Minibinder design against a DUF2190 family protein

The target is a DUF2190 family protein from Actinomycetes, possibly a single domain of it. Its site is a set of strands and flanking loops that mix hydrophobic side chains, charged groups and accessible backbone.

Target sequence: MAIATASVFSHTDALVKIWNFAAPTPKGTLAVQNGVVGVSLTNTTGITARKVTEIGPYEISEPTEAGVGNDKATSIGQYAAGVAIDGTFTFRDIVSTGTTPVPTSTPQGTPVFLTAGGALTLVSTSNTRVGVVNYSATYQKAAGKLPIAIGL

Starting binder, a helical design of 89 residues: GKIDYERLKRLKRLLNRFLMKHGHYWAAQFAEVIDYVIRMREKGVSKKTLRNLRDFMRRFLRNIEKVEDAEELKRVLREVIENFDEELQ

Initially, binder helix 1 meets the target around T12 and A14, helix 2 lies across target V16, I18 and Y58, and helix 3 covers target I55 and E62. All structures and binding outcomes here are computed, not measured. Each candidate is compared with the parent, the best design so far. Mutations are always in the binder, and target residues are labelled as such.

1. K12->M + T49->Y weakens the modelled interaction. Methionine cannot replace the hydrogen bond from K12 to the backbone of target A14. In helix 3, Y49 keeps the contact with target I55 and reaches G56, but backbone hydrogen bonds from binder H24 and D35 disappear. The lost polar contacts may outweigh the extra packing.

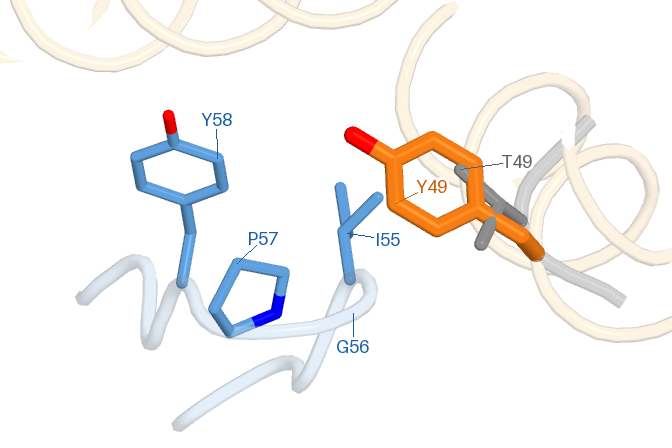
T49->Y beside target I55, G56 and Y58, with the old side chain gray, the new one orange and target residues blue. Here and below, any dashes link polar atoms that lie close in one sampled model; some don't hold up in repeat predictions, and the text doesn't count them.

2. With Y25->F + Y36->W, predicted affinity increases. Both helix 2 positions keep their partners: target I18, T45, A80 and A81 for F25, and target G56, P57 and Y58 for W36. Shedding a hydroxyl may suit the largely nonpolar first patch, and a broader ring may cover the second better. This candidate becomes the parent.

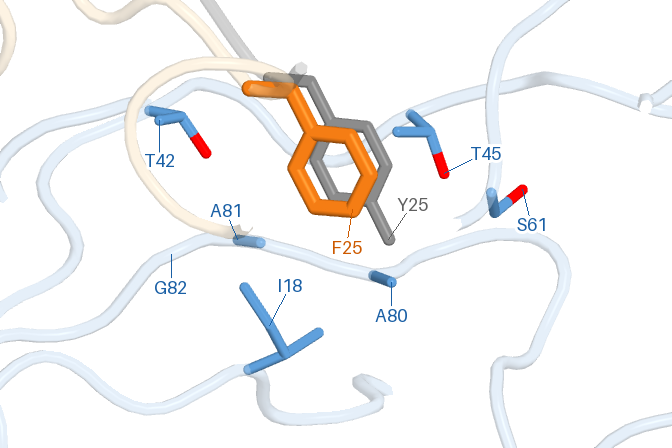
Y25->F among target I18, T45, A80 and A81.

3. Q29->R + D35->S makes the modelled interaction much weaker. The complex has no reliable predicted arrangement. In the parent, Q29 rests against target I18 and I60 and hydrogen-bonds to the backbone of S61, while D35 makes little contact. A longer, charged arginine plausibly fits that space poorly.

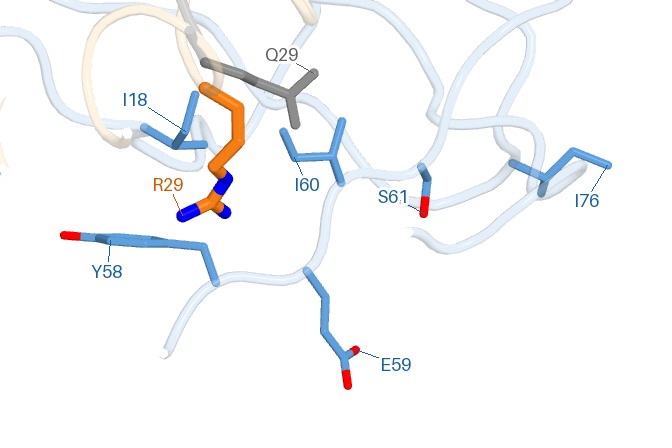
Q29->R near target I18, I60 and S61.

4. Predicted affinity decreases sharply with K21->I + Q29->F. The backbone of I21 bonds to target K27, which K21 only brushed. F29 finds target I55, Y58, I60 and G69, but gives up I18 and the hydrogen bond to S61. Binder V33 and F56 also lose contacts, suggesting that the ring disturbs nearby packing.

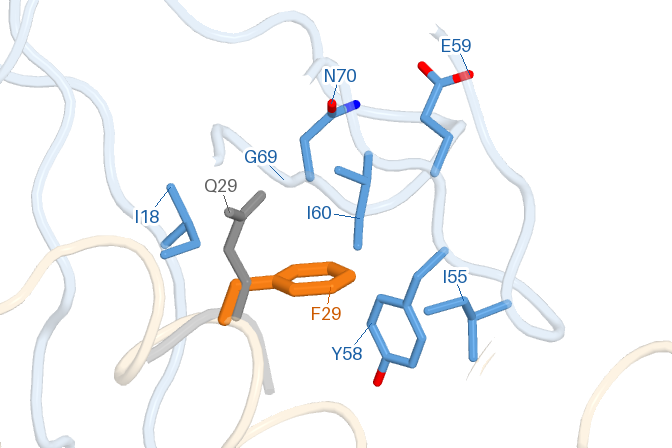
Q29->F with target I18, I55, Y58 and I60.

5. R17->D + M20->L + E32->R gives a far weaker modelled interaction. Position 17 stays peripheral. L20 retains the backbone bond to target K27 but loses methionine's contact with target L41. R32 trades target K17 for I18, and replacing an acid with a base near that lysine is probably unfavorable.

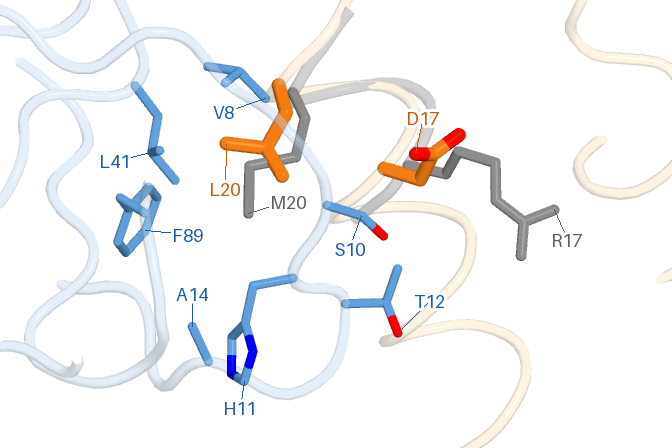
M20->L and R17->D near target T12, A14 and L41.

6. For G23->W + A28->N + Q29->S, predicted affinity decreases greatly. The binder's placement becomes uncertain. G23 and A28 only graze the target, near T42, so larger side chains may lack room there. Serine is also probably too short to reproduce the contacts of Q29.

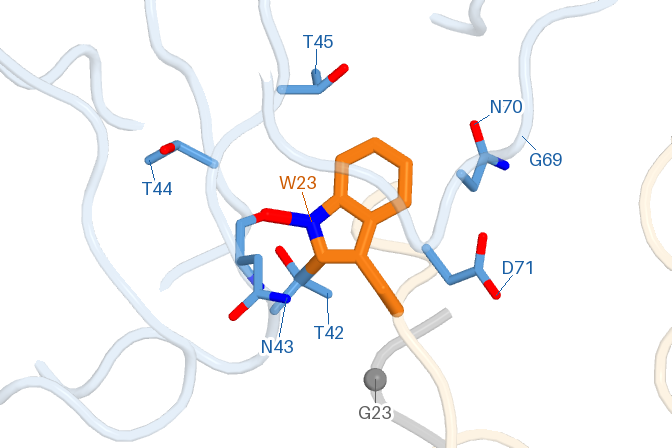
G23->W beside target T42, N43 and T45.

7. The modelled interaction gets much weaker with F25->L + W26->N + W36->Y. Of the target patch that F25 covered, L25 holds only A81. N26 exchanges packing on target E62 and P63 for a hydrogen bond to the S61 backbone, while Y36 keeps the same partners as tryptophan. Reduced coverage at 25 is a plausible cause.

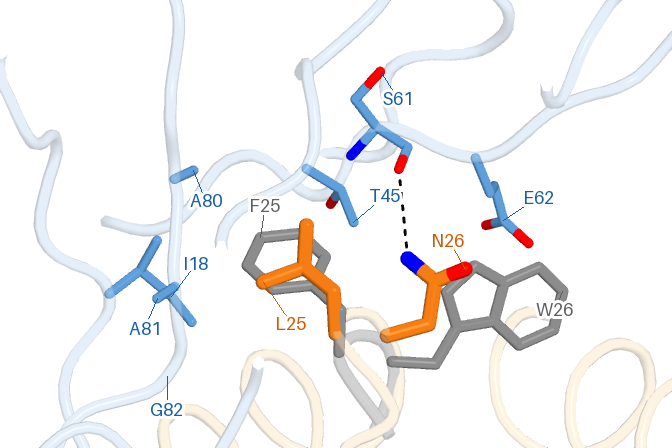
F25->L and W26->N with target I18, S61, E62 and A81.

8. L19->F + F25->V + F56->Y brings a large decrease in predicted affinity. No dependable binding mode emerges. The mutations alter hydrophobic contacts on three helices at once: L19 with target V16 and L41, F25 with the patch around target I18, and F56 with target I55 and I60. Their effects cannot be separated.

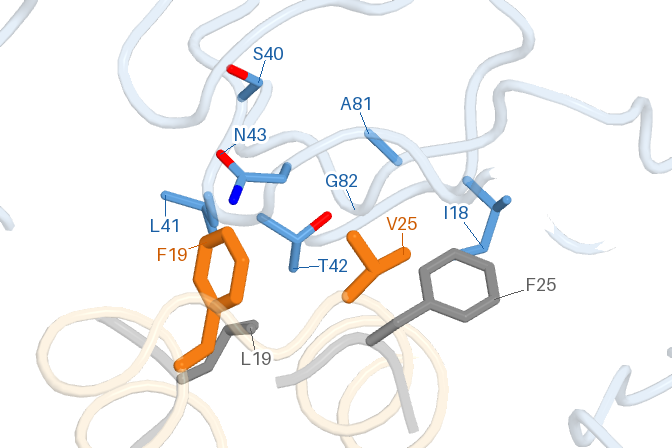
F25->V and L19->F laid onto the parent's pose, near target I18, L41 and A81.

9. After W26->Y + E32->Y, the modelled interaction is weaker. Y26 still lies against target E62 and P63, and Y32 against target K17 and Y58. Binder K48 even gains a salt bridge to target E54. The contacts do not explain the decline, though losing the negative charge near target K17 may contribute.

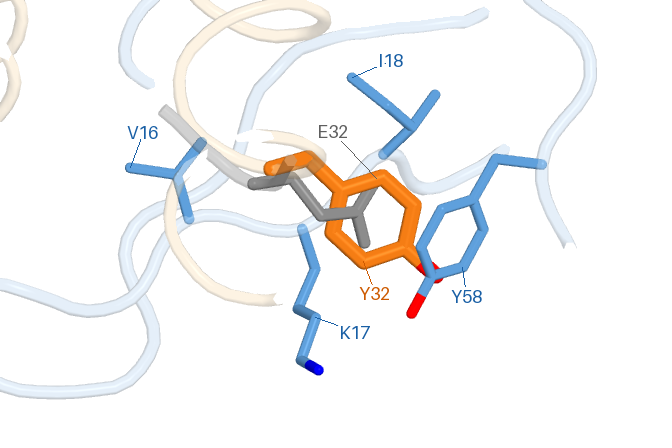
E32->Y beside target K17 and Y58.

10. R17->K + L19->Y + E32->A decreases predicted affinity steeply. K17, like the arginine, hardly meets the target. Y19 leaves target V16 and L41 to hydrogen-bond with T42 and the G82 backbone. A32 loses the packing on target K17 and Y58, and binder A31 loses target V16. The new polar bonds apparently cannot compensate.

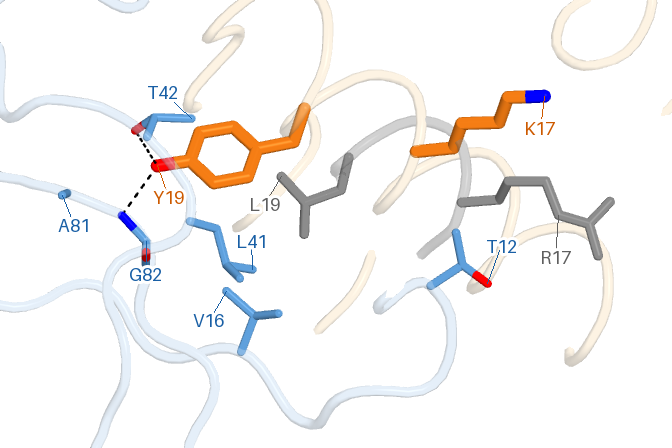
L19->Y and R17->K near target T12, V16, L41, T42 and G82.

11. H24->Q + A28->N + L53->I leaves the modelled interaction far weaker. The prediction cannot settle on a placement. Loop residue H24 had little contact, whereas L53 rested on target I55. A28->N recurs from candidate 6, consistent with limited space near target V16 and I18, although the other mutations could be responsible.

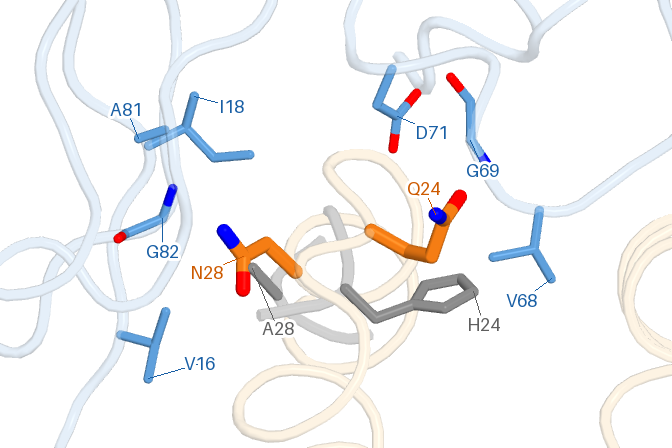
A28->N and H24->Q with target V16, I18, V68 and G82.

12. Predicted affinity decreases heavily with F25->E + T49->S. The modelled complex is too uncertain to read for contacts. Glutamate would put a charge against target I18, A80 and A81, a likely penalty, and serine removes a methyl group from a residue that touched target I55.

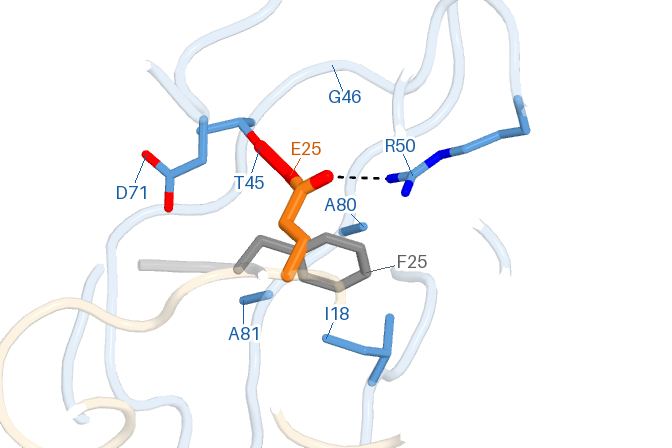
F25->E near target I18, T45, A80 and A81.

13. With R17->S + L19->A + F25->L, the modelled interaction gets much weaker. Position 17 remains marginal, A19 loses target V16 and scarcely reaches L41, and L25 keeps target I18, A80 and A81 but not T45. Binder Q29 also loses its bond to target S61. The smaller side chains appear to leave this surface underfilled.

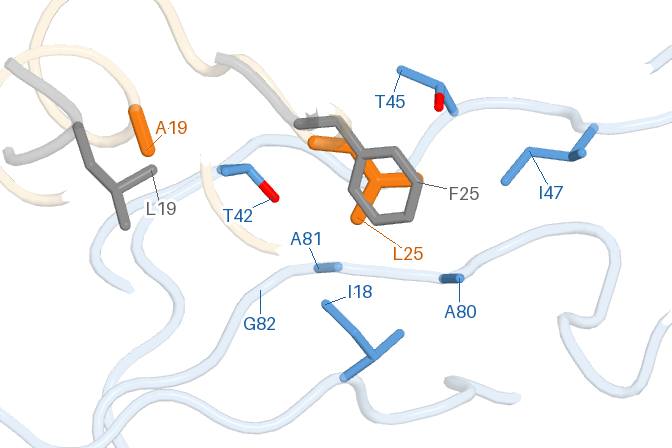
F25->L and L19->A with target I18, T42, T45 and A81.

14. F25->Y + A28->G causes a large decrease in predicted affinity. The binder has no well-defined position on the target. Tyrosine packed at 25 in the starting design, so suspicion falls on G28. Glycine may destabilize helix 2 and leave a gap beside target V16 and I18.

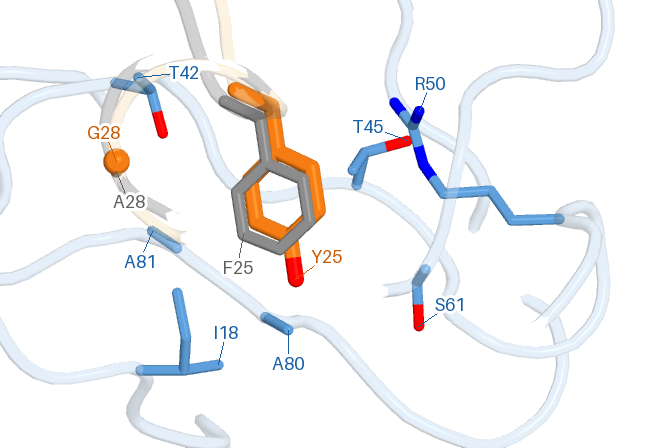
F25->Y and A28->G near target I18, T42, T45 and A80.

15. The modelled interaction gets stronger with H24->D + K43->E + D85->E. Where H24 only skimmed target T42, D24 contacts target V68 and hydrogen-bonds to the G69 backbone. Binder F18 and H22 also pick up target V68. Positions 43 and 85 have no consistent target contact, so the loop is the likeliest source of the gain. All three mutations carry forward.

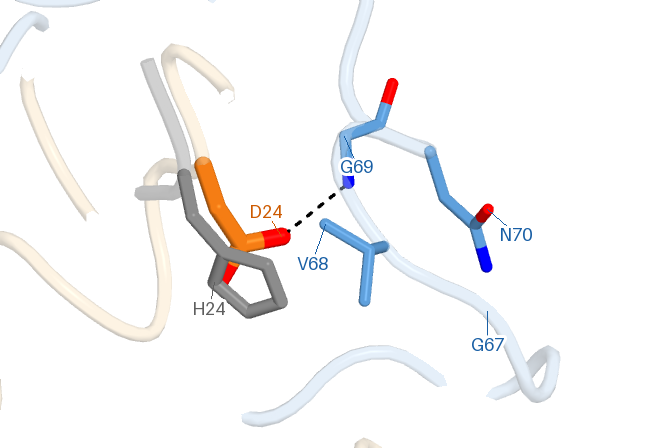
D24, from H24->D, beside target G67, V68 and G69.

16. W26->N + G44->S + N63->D increases predicted affinity. N26 gives up packing on target E62 and P63, D63 loses the bond to the target G67 backbone, and position 44 stays out of contact. The bond from D24 to target G69 also goes, while binder N52 gains target T53. These contacts do not account for the improvement, but it suggests that W26->N was not the main problem in candidate 7. This is the new parent.

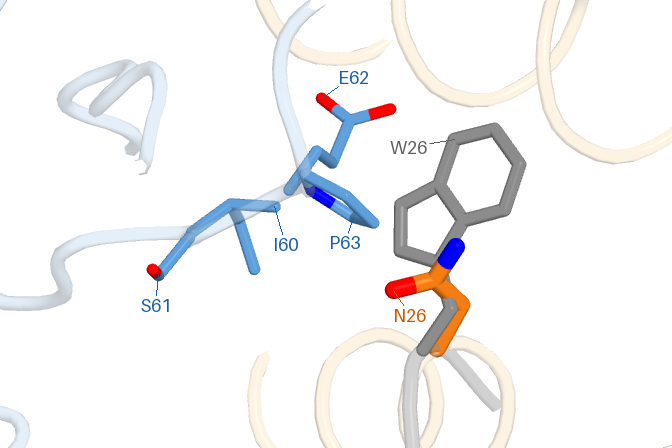
W26->N near target S61, E62 and P63.

17. K12->L + N16->D + D35->V makes the modelled interaction far weaker. No trustworthy arrangement is predicted. In the parent, K12 hydrogen-bonds to the backbone of target A14, N16 bonds to that of T12 and A14, and D35 touches target L15. Neither leucine nor aspartate has a side-chain donor, which probably loosens helix 1.

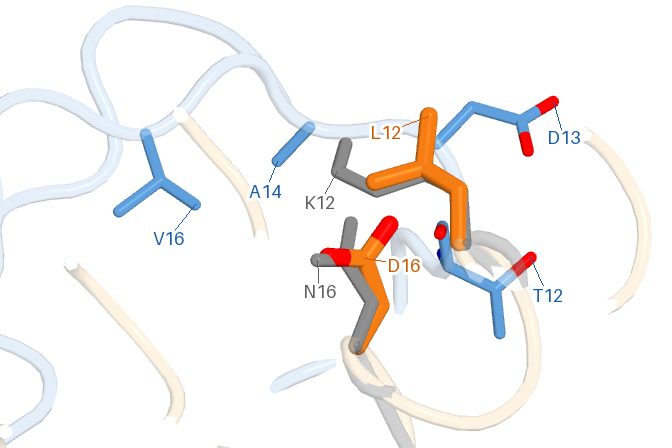
N16->D and K12->L laid onto the parent's pose, beside target T12, D13 and A14.

Candidate 16 is the best design overall, with a confidently modelled interface and much higher predicted affinity than the start. It carries H24->D + Y25->F + W26->N + Y36->W + K43->E + G44->S + N63->D + D85->E.

Final sequence: GKIDYERLKRLKRLLNRFLMKHGDFNAAQFAEVIDWVIRMREESVSKKTLRNLRDFMRRFLRDIEKVEDAEELKRVLREVIENFEEELQ

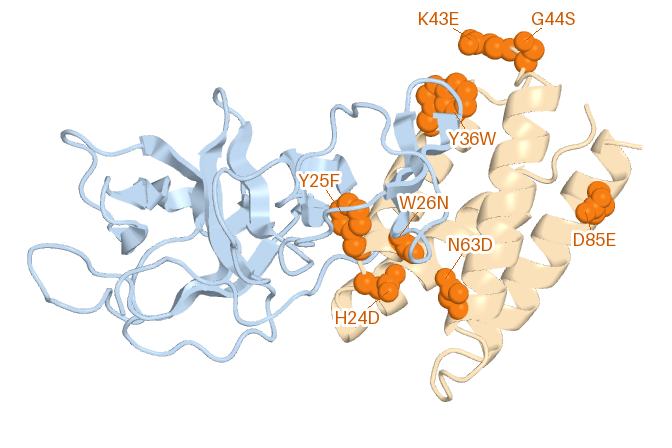
The final complex, with the target pale blue, the binder pale orange and side chains that differ from the start as orange spheres.

Every candidate combines mutations, so preferences at single positions are inferences. The predictions favor a hydrophobic core of contacts: phenylalanine at binder 25 against target I18, A80 and A81, tryptophan at 36 over target P57 and Y58, and leucine at 19 against target V16 and L41. Binder V33, T49, L53 and F56 cover target I55 and I60 between them.

Around this core, they favor hydrogen-bond donors facing target backbone, namely binder K12 and N16 at target T12 and A14, and binder Q29 at target S61. Binder E32 suits the neighborhood of target K17, while binder K48 and R59 pair with target E54 and E62. Position 26 does not need a large ring, and the loop accepts aspartate at 24. The changes to avoid, by these predictions, are shrinking or charging 25, resizing 19 or A28, replacing Q29, removing the acid at 32, and stripping the donors from helix 1.